# Nanobody side chains at the IpgC interface

The target is the chaperone protein IpgC from Alphaproteobacteria, or possibly one domain of it. Its mostly helical site combines a hydrophobic patch with a basic stretch of arginine and lysine.

Target sequence: MSILDFEWTAVSKAGGAIEQLLPVLDNMFESLKEQGVLDDSTHSALRSGILPKFALSISDAELERRLREGYDFLCVGDVGKAAVSFERLCRLDPLEGRYLYALSTTFQIRGQFEVAAKLYVMSIALGVGGADPHVRLGECLMASNEFSEAKDVLDHAIELAGSDPAQSVAERRARKLRTIVSGKVLAS

Starting nanobody: QVQLQESGGGLVQAGGSLRLSCTTSGFVYDDYIVSWFRQAPGEEREFVGAIDVADDDTDYADSVKGRFTISRDNAKNTFYLQMNSLKTEDTAVYYCAAILGGSSNRAEDYDYWGQGTQVTVSS

In silico complex, binder last:
């Protein structure tokens, strides 16, 4: 049984049309709220587009500093403080996919692959470009034995990275994983 | 406290070789990218090459492929840039940098930087 309830299919086919994705995002957010990952105030901000960062007059520079602080915690192995930092950022701006991406890495590190996969899908839906979120999603799907869906995600990662020299490391990661997944799909 | 420090820069004649070192400390999380960048006077920082710490896989800018090699010494938390067949256009300050949570060859995406070491290639 897939750990994603058609969310990847919907996101991959939408071609960037956020209006078509809003029901999928809302459903995923509801699921994550039930698991205690995101809260009601963050969900309300997502639905309304009224972002707490503006009400609190928090600058872009300060938001970037807080994002860096979260990654500093991650770097030194304090996954818990990293997760708190990234969750607070999601609360301030739930439409910023980079914060959902960052939060997802903390769940992936902790082996919570269903939560991580949903957060990565949301980050893609909210416009995080490039191959990195696809590679990470593929890793979560592989860890959950969802090899057919992982194959599709990694094919997207390779396509996204293939013409961009800035993504050469991501392309290499995607291709290695794709080779592994091919062996698993054929053997099943 | 996370730190990176380069060493090994200097003056070398064209066609020669030089090995730079990047010593890292404070990195506990092991899924990150270490990259070398270089900057000539008046220019932007240019990607040279990267090593994926998770599996030591490497990649290089086209301008240095076949001449430069990145390697790692896990026992010393040290990354190396071996530069062979050096050209005058390789003259630059060389930086090592690290990024977590993603991969990129763009300098502006990197948060952890060394202070740089000068490499000068004379003709």
């Amino acid at each position: 049984m897939s750990i994603l309830d058609f969310e990847w299919t919907a996101v991959s086919k939408a071609g960037g049309a956020i209006e078509q994705l809003l029901p999928v995002l809302d459903n995923m957010f509801e699921s994550l709220k039930e698991q205690g990952v995101l809260d009601d105030s963050t969900h309300s901000a997502l639905r309304s587009g009224i972002l707490p960062k503006f009400a609190l007059s928090i600058s872009d520079a300060e938001l970037e500093r807080r994002l860096r602080e979260g990654y500093d915690f991650l770097c030194v192995g304090d996954v818990g403080k990293a997760a708190v930092s990234f969750e607070r950022l999601c609360r301030l701006d739930p439409l910023e996919g980079r914060y959902l991406y960052a939060l997802s890495t903390t769940f992936q590190i902790r082996g919570q692959f269903e939560v991580a996969a949903k957060l990565y899908v949301m980050s893609i839906a909210l416009g995080v470009g490039g191959a990195d979120p696809h590679v990470r999603l593929g890793e979560c799907l592989m860890a959950s034995n969802e090899f057919s869906e992982a194959k599709d995600v990694l094919d997207h990662a390779i396509e996204l990275a293939g013409s961009d020299p800035a993504q050469s490391v991501a392309e290499r990661r995607a291709r290695k994983l794709r080779t592994i997944v091919s062996g698993k799909v054929l053997a099943s | 406290q996370v730190q990176l420090q380069e060493s090994g820069g200097g003056l070398v004649q064209a066609g020669g070789s030089l090995r730079l070192s990047c010593t890292t400390s404070g990195f506990v999380y092991d899924d990150y990218i270490v990259s070398w960048f270089r900057q000539a006077p008046g220019e932007e920082r240019e990607f040279v090459g990267a090593i994926d710490v998770a599996d030591d896989d490497t990649d290089y800018a086209d301008s240095v492929k076949g001449r430069f090699t990145i390697s790692r010494d896990n026992a010393k938390n040290t990354f190396y840039l071996q530069m062979n067949s050096l050209k005058t256009e390789d003259t630059a300050v060389y930086y090592c940098a690290a990024i977590l949570g993603g991969s990129s060859n763009r300098a502006e995406d990197y948060d952890y930087w060394g202070q740089g070491t000068q490499v000068t290639v004379s003709s």

All structures and outcomes here are computational predictions, with no experimental test behind them. Numbering is sequential along each chain and follows no antibody scheme. Mutated residues belong to the binder and their contact partners to the target. Each candidate is compared with the parent sequence, the best design up to that point.

## CDR1 and CDR3 against the helices

The first candidate is Tyr32Ile + Asp111Phe. Tyr32 in CDR1 has no steady partner, while Asp111 in CDR3 forms a salt bridge with Arg68. The pair comes out far ahead in the prediction and becomes the parent sequence. Ile32 only grazes Arg173, whereas Phe111 keeps a backbone hydrogen bond to Arg68 and lies against Leu67, Arg68 and Tyr71. That packing is a plausible cause, although the two mutations are not separated here.

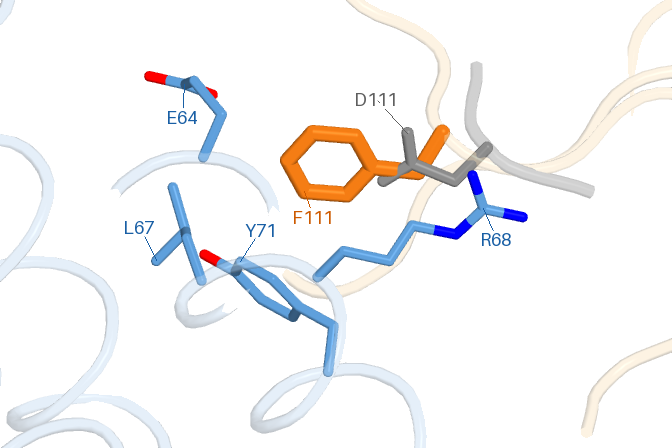
Asp111Phe near target Leu67, Arg68 and Tyr71, with the old side chain gray, the new one orange and target residues blue. The close-ups each come from a single predicted structure, whose polar contacts are dashed; some don't hold up in repeat predictions, and the text doesn't count them.

Leu100His alters a CDR3 residue resting on Leu74 and Cys75. It is expected to hurt considerably. Histidine reaches the same partners, but its polar ring probably suits them poorly. Elsewhere, binder Ile33 leaves Val169 and binder Ser103 loses its hydrogen bond to Ala170.

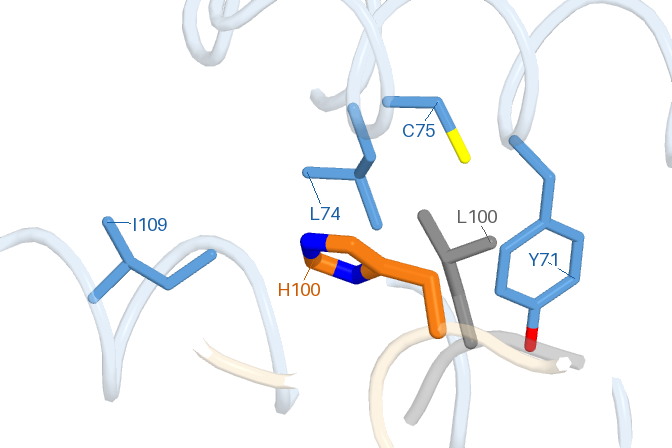
Leu100His beside target Tyr71, Leu74, Cys75 and Ile109.

Gly102Ala adds a methyl group where CDR3 brushes Tyr101, Asp132, Arg136 and Arg173. This candidate comes out behind in the prediction. Those light contacts persist and explain little, though binder Ile33 loses its packing against Arg173. The loop may need the backbone freedom of glycine.

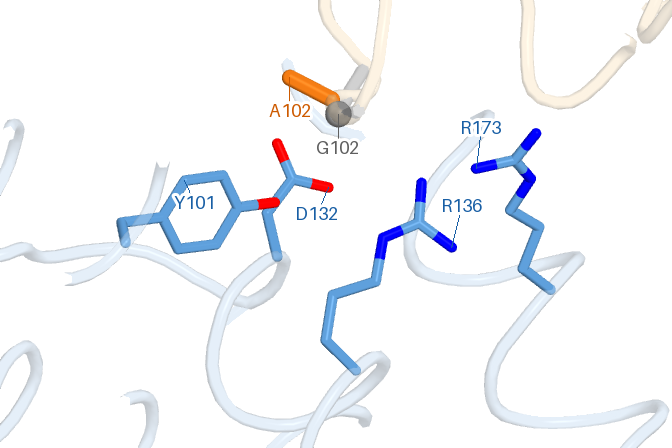
Gly102Ala among target Tyr101, Asp132, Arg136 and Arg173.

Ser103Gln lengthens a CDR3 residue that sits against Val169 and hydrogen-bonds to Asp132 and the Ala170 backbone. The prediction puts it far behind. The glutamine cannot be placed reliably, so its contacts are unknown; it may be too long for a niche that fits a small hydroxyl.

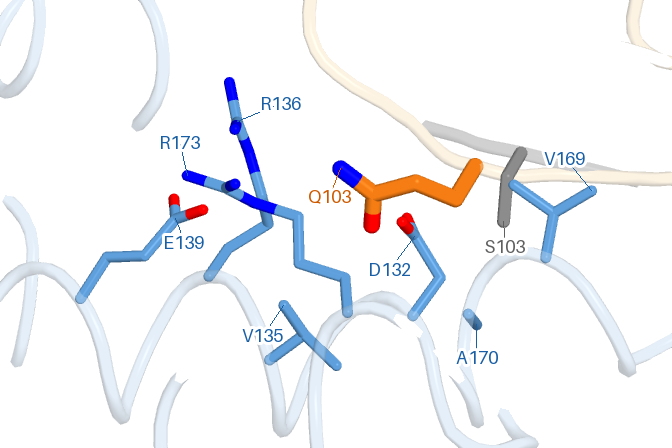
Ser103Gln with target residues including Asp132, Val169 and Ala170.

Phe111Glu puts an acid in place of the ring covering Leu67, Arg68 and Tyr71. The mutation is expected to hurt. Glutamate makes only glancing contact with Arg68, and new contacts between binder Tyr29 and Cys75 do not compensate. This surface appears to favor nonpolar packing over a charge opposite the arginine.

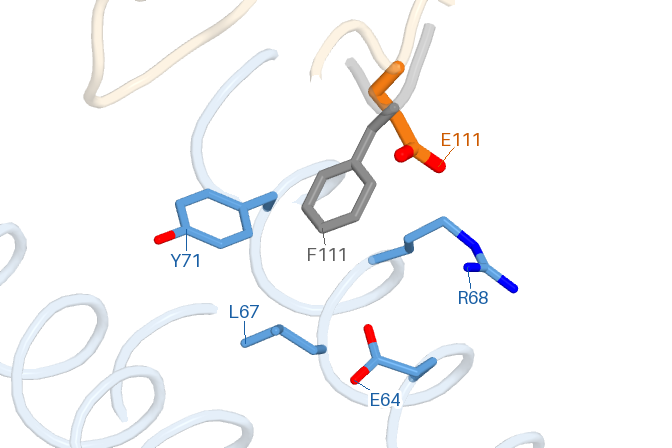
Phe111Glu facing target Glu64, Leu67, Arg68 and Tyr71.

Gly101Asp gives a side chain to a CDR3 residue whose backbone hydrogen-bonds to target Tyr101. The predicted result is level, and the parent sequence stays. Aspartate keeps that bond, nestles against Tyr71, Tyr101 and Thr105, hydrogen-bonds to Tyr71 and Thr105, and forms a salt bridge with Arg136. The cost of stripping water from the carboxylate may cancel these gains.

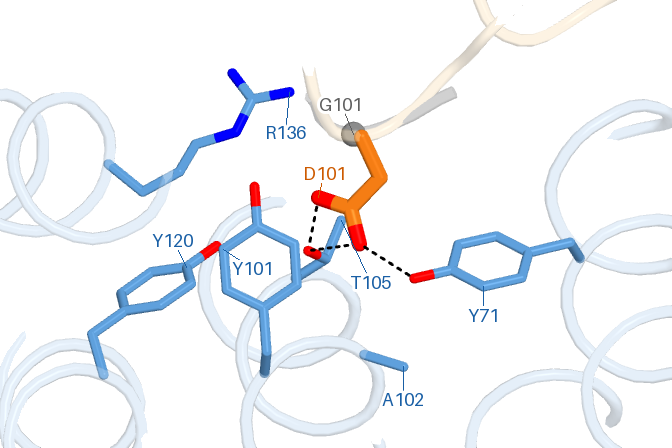
Gly101Asp near target Tyr71, Tyr101, Thr105 and Arg136.

## The basic helix and its adjoining loop

Asp55Asn + Arg106Gln neutralizes two residues: Asp55 in CDR2, which forms a salt bridge with Lys176, and Arg106 in CDR3, which leans on Ala166. Together they are expected to hurt greatly. Gln106 still meets Ala166, but Asn55 scarcely reaches Lys176. The lost salt bridge is a likely contributor, though neither mutation is tried alone.

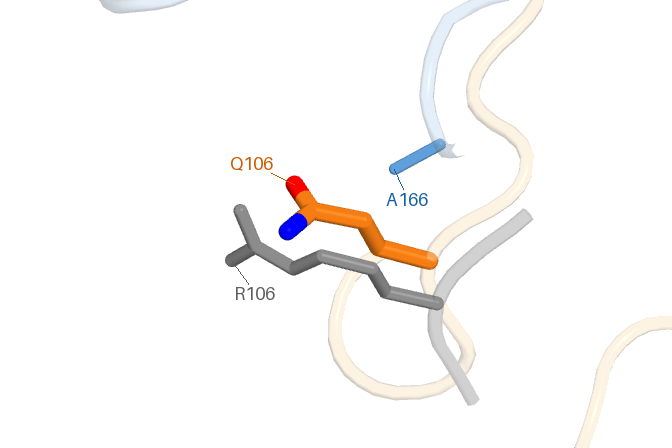
Arg106Gln next to target Ala166.

Asp52Trp replaces the CDR2 acid paired with Arg173. It comes out behind in the prediction. Tryptophan spreads over Val169, Arg172 and Arg173, but the salt bridge disappears, as does the one from binder Asp31 to Arg173. Although binder Asp55 now pairs with that arginine, the original arrangement of charges seems preferable to added bulk.

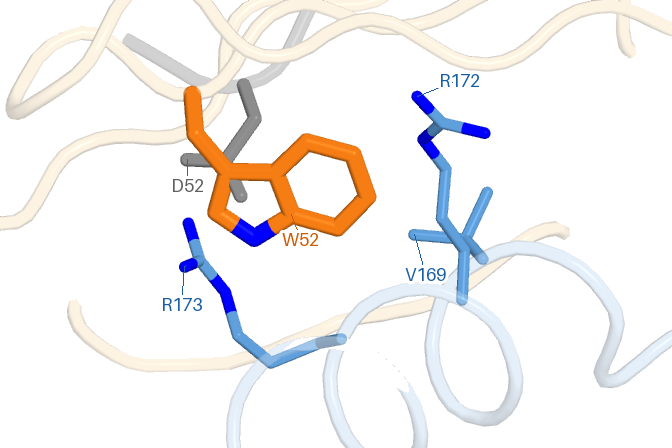
Asp52Trp against target Val169, Arg172 and Arg173.

## Aromatic positions around the site

Tyr29Gln changes a CDR1 residue lying across Leu74 and Ile109. This is expected to hurt. Glutamine only skims these residues and their neighbors, probably because it lacks the ring's broad nonpolar face.

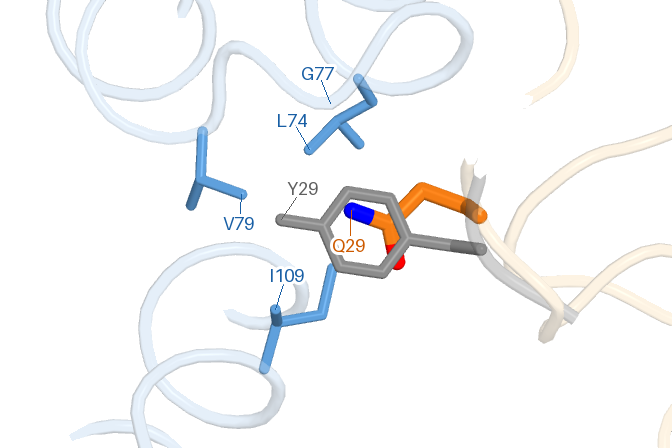
Tyr29Gln near target Leu74, Gly77, Val79 and Ile109.

Tyr29Leu offers the same partners, Leu74 and Ile109, an aliphatic side chain. It too falls behind the parent sequence in the prediction. Leucine holds Leu74 but loses Ile109, suggesting that the position needs reach as well as hydrophobicity.

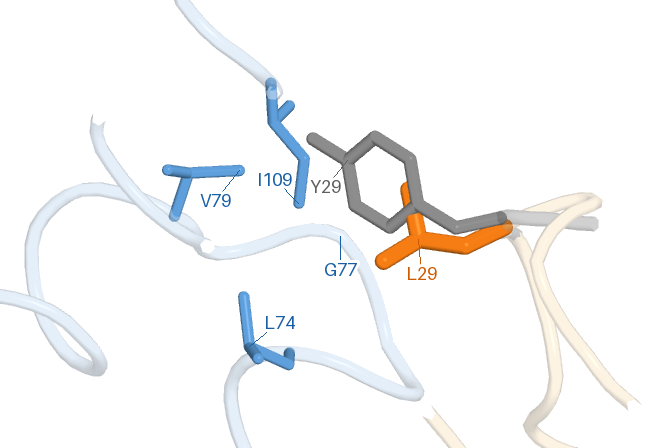
Tyr29Leu near target Leu74, Gly77, Val79 and Ile109.

Asp52Trp + Tyr112Arg again replaces the partner of Arg173, along with a CDR3 tyrosine that hydrogen-bonds to Asp72 and touches Cys75. The combination comes out far behind in the prediction. Trp52 packs as before, while Arg112 forms a salt bridge with Asp72 but leaves Cys75. Since Asp52Trp alone costs less, losing the tyrosine probably adds to the penalty.

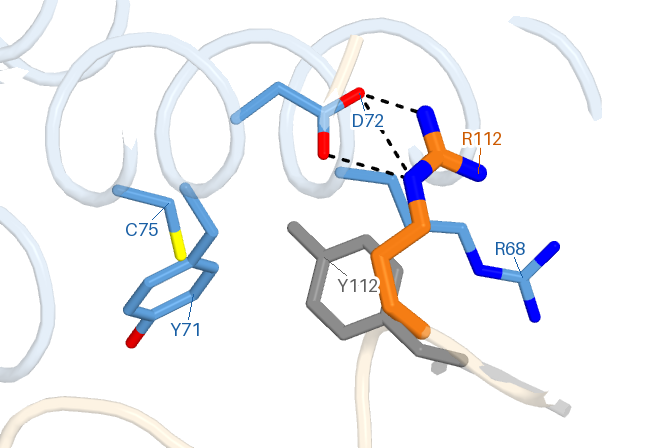
Tyr112Arg beside target Arg68, Tyr71, Asp72 and Cys75.

## The middle of CDR3

Asn105Leu replaces a residue that contacts Ala166 and hydrogen-bonds to Ser168 and the Pro165 backbone. It is expected to help and is carried forward. Leucine gives up those polar bonds, keeps the packing and backbone hydrogen bond with Ala166, and reaches Val169. Covering that valine may explain the gain, along with a new salt bridge from binder Asp59 to Arg172.

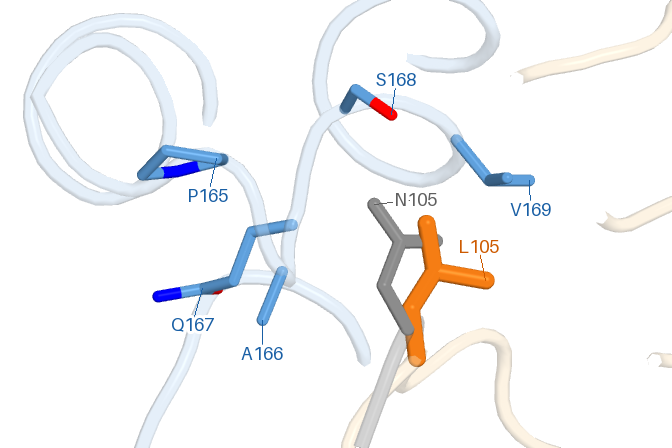
Asn105Leu alongside target Pro165 through Val169.

Gly101Phe places a ring on the glycine that bonds through its backbone to target Tyr101. The candidate comes out ahead in the prediction and becomes the parent sequence. Phenylalanine preserves the bond and settles against target Leu74, Thr105 and Ile109. Unlike aspartate, it presumably fills this space without the cost of burying a charge.

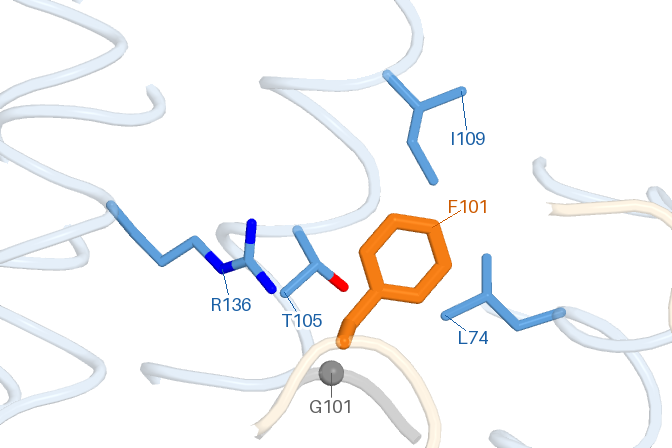
Gly101Phe among target Leu74, Thr105, Ile109 and Arg136.

## The hydrophobic patch and its rim

Gly26Tyr enlarges a CDR1 residue in faint contact with Cys75 and Val76. The prediction is essentially unchanged, and glycine stays. Tyrosine merely brushes Cys75, so the position seems too peripheral for a ring to contribute.

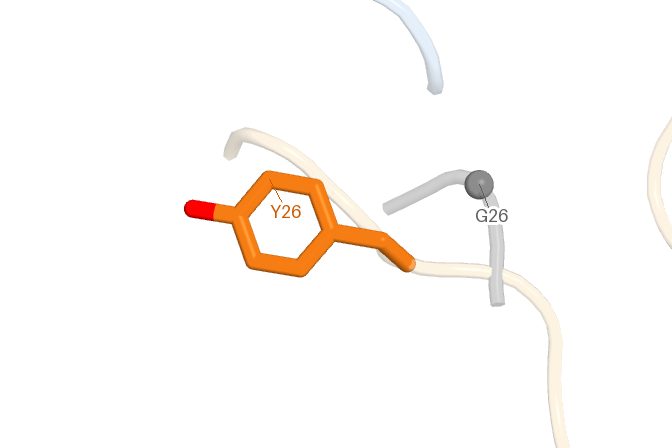
Gly26Tyr, with no target residue close enough to be drawn.

Phe101Trp expands the ring lying against target Leu74, Thr105 and Ile109. It is expected neither to help nor to hurt, and is not kept. Tryptophan retains these partners and adds Gln108 and Arg136, which suggests that phenylalanine already covers the useful surface.

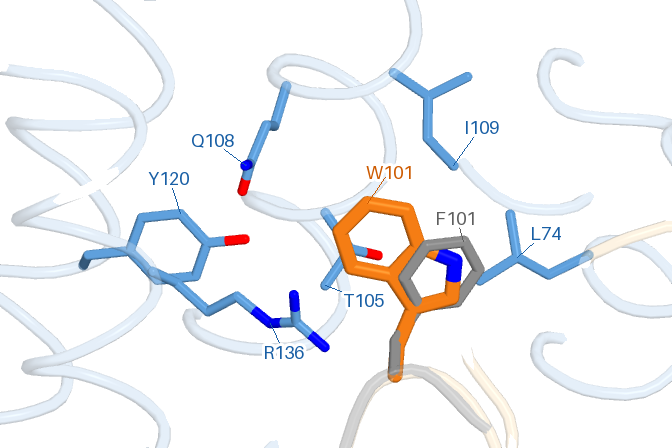
Phe101Trp with target Leu74, Thr105, Gln108, Ile109 and Arg136.

Val28Ala + Leu100Val shortens two side chains. Val28 in CDR1 touches Val76 and shares a backbone hydrogen bond with Cys75, while Leu100 rests on Leu74 and Cys75. The pair comes out about even in the prediction and is not adopted. Ala28 keeps the same contacts, and Val100 trades Leu74 for Tyr71. Smaller nonpolar residues appear tolerable here, at least together.

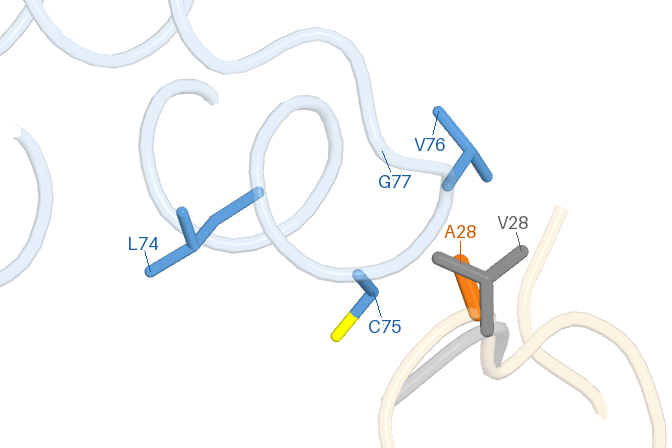
Val28Ala beside target Leu74, Cys75, Val76 and Gly77.

## The whole interface

The best design is Tyr32Ile + Gly101Phe + Asn105Leu + Asp111Phe. It comes out far ahead of the start in the prediction, with a confidently modelled interface.

Final sequence: QVQLQESGGGLVQAGGSLRLSCTTSGFVYDDIIVSWFRQAPGEEREFVGAIDVADDDTDYADSVKGRFTISRDNAKNTFYLQMNSLKTEDTAVYYCAAILFGSSLRAEDYFYWGQGTQVTVSS

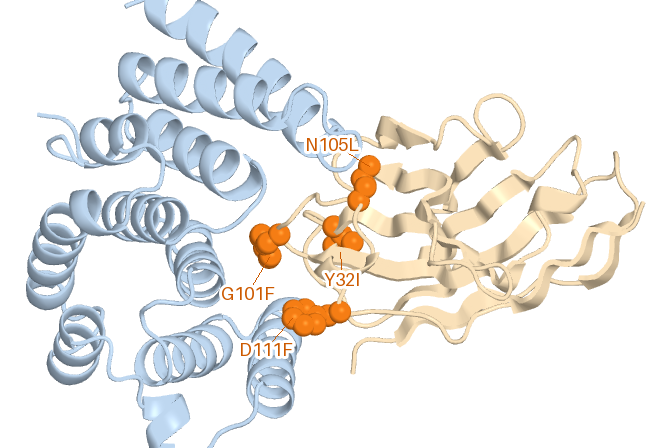
The final complex, with the target pale blue, the binder pale orange and side chains that differ from the start as orange spheres.

Against this target, the predictions favor nonpolar cover for its hydrophobic surfaces. In the binder, that means aromatic rings at 29 and 101 over Leu74 and Ile109, phenylalanine at 111 against Leu67 and Tyr71, and tyrosine at 112 beside Asp72 and Cys75. An aliphatic residue suits position 100, and leucine suits 105.

The basic target residues Arg136, Arg172, Arg173 and Lys176 are matched by binder aspartates at 31, 52, 55, 57 and 59, while CDR3 fares best with small residues at Gly102 and Ser103. The predictions argue against enlarging that pair, putting histidine at 100, replacing the interface aromatics with smaller or charged residues, or trading CDR2 salt bridges for bulk.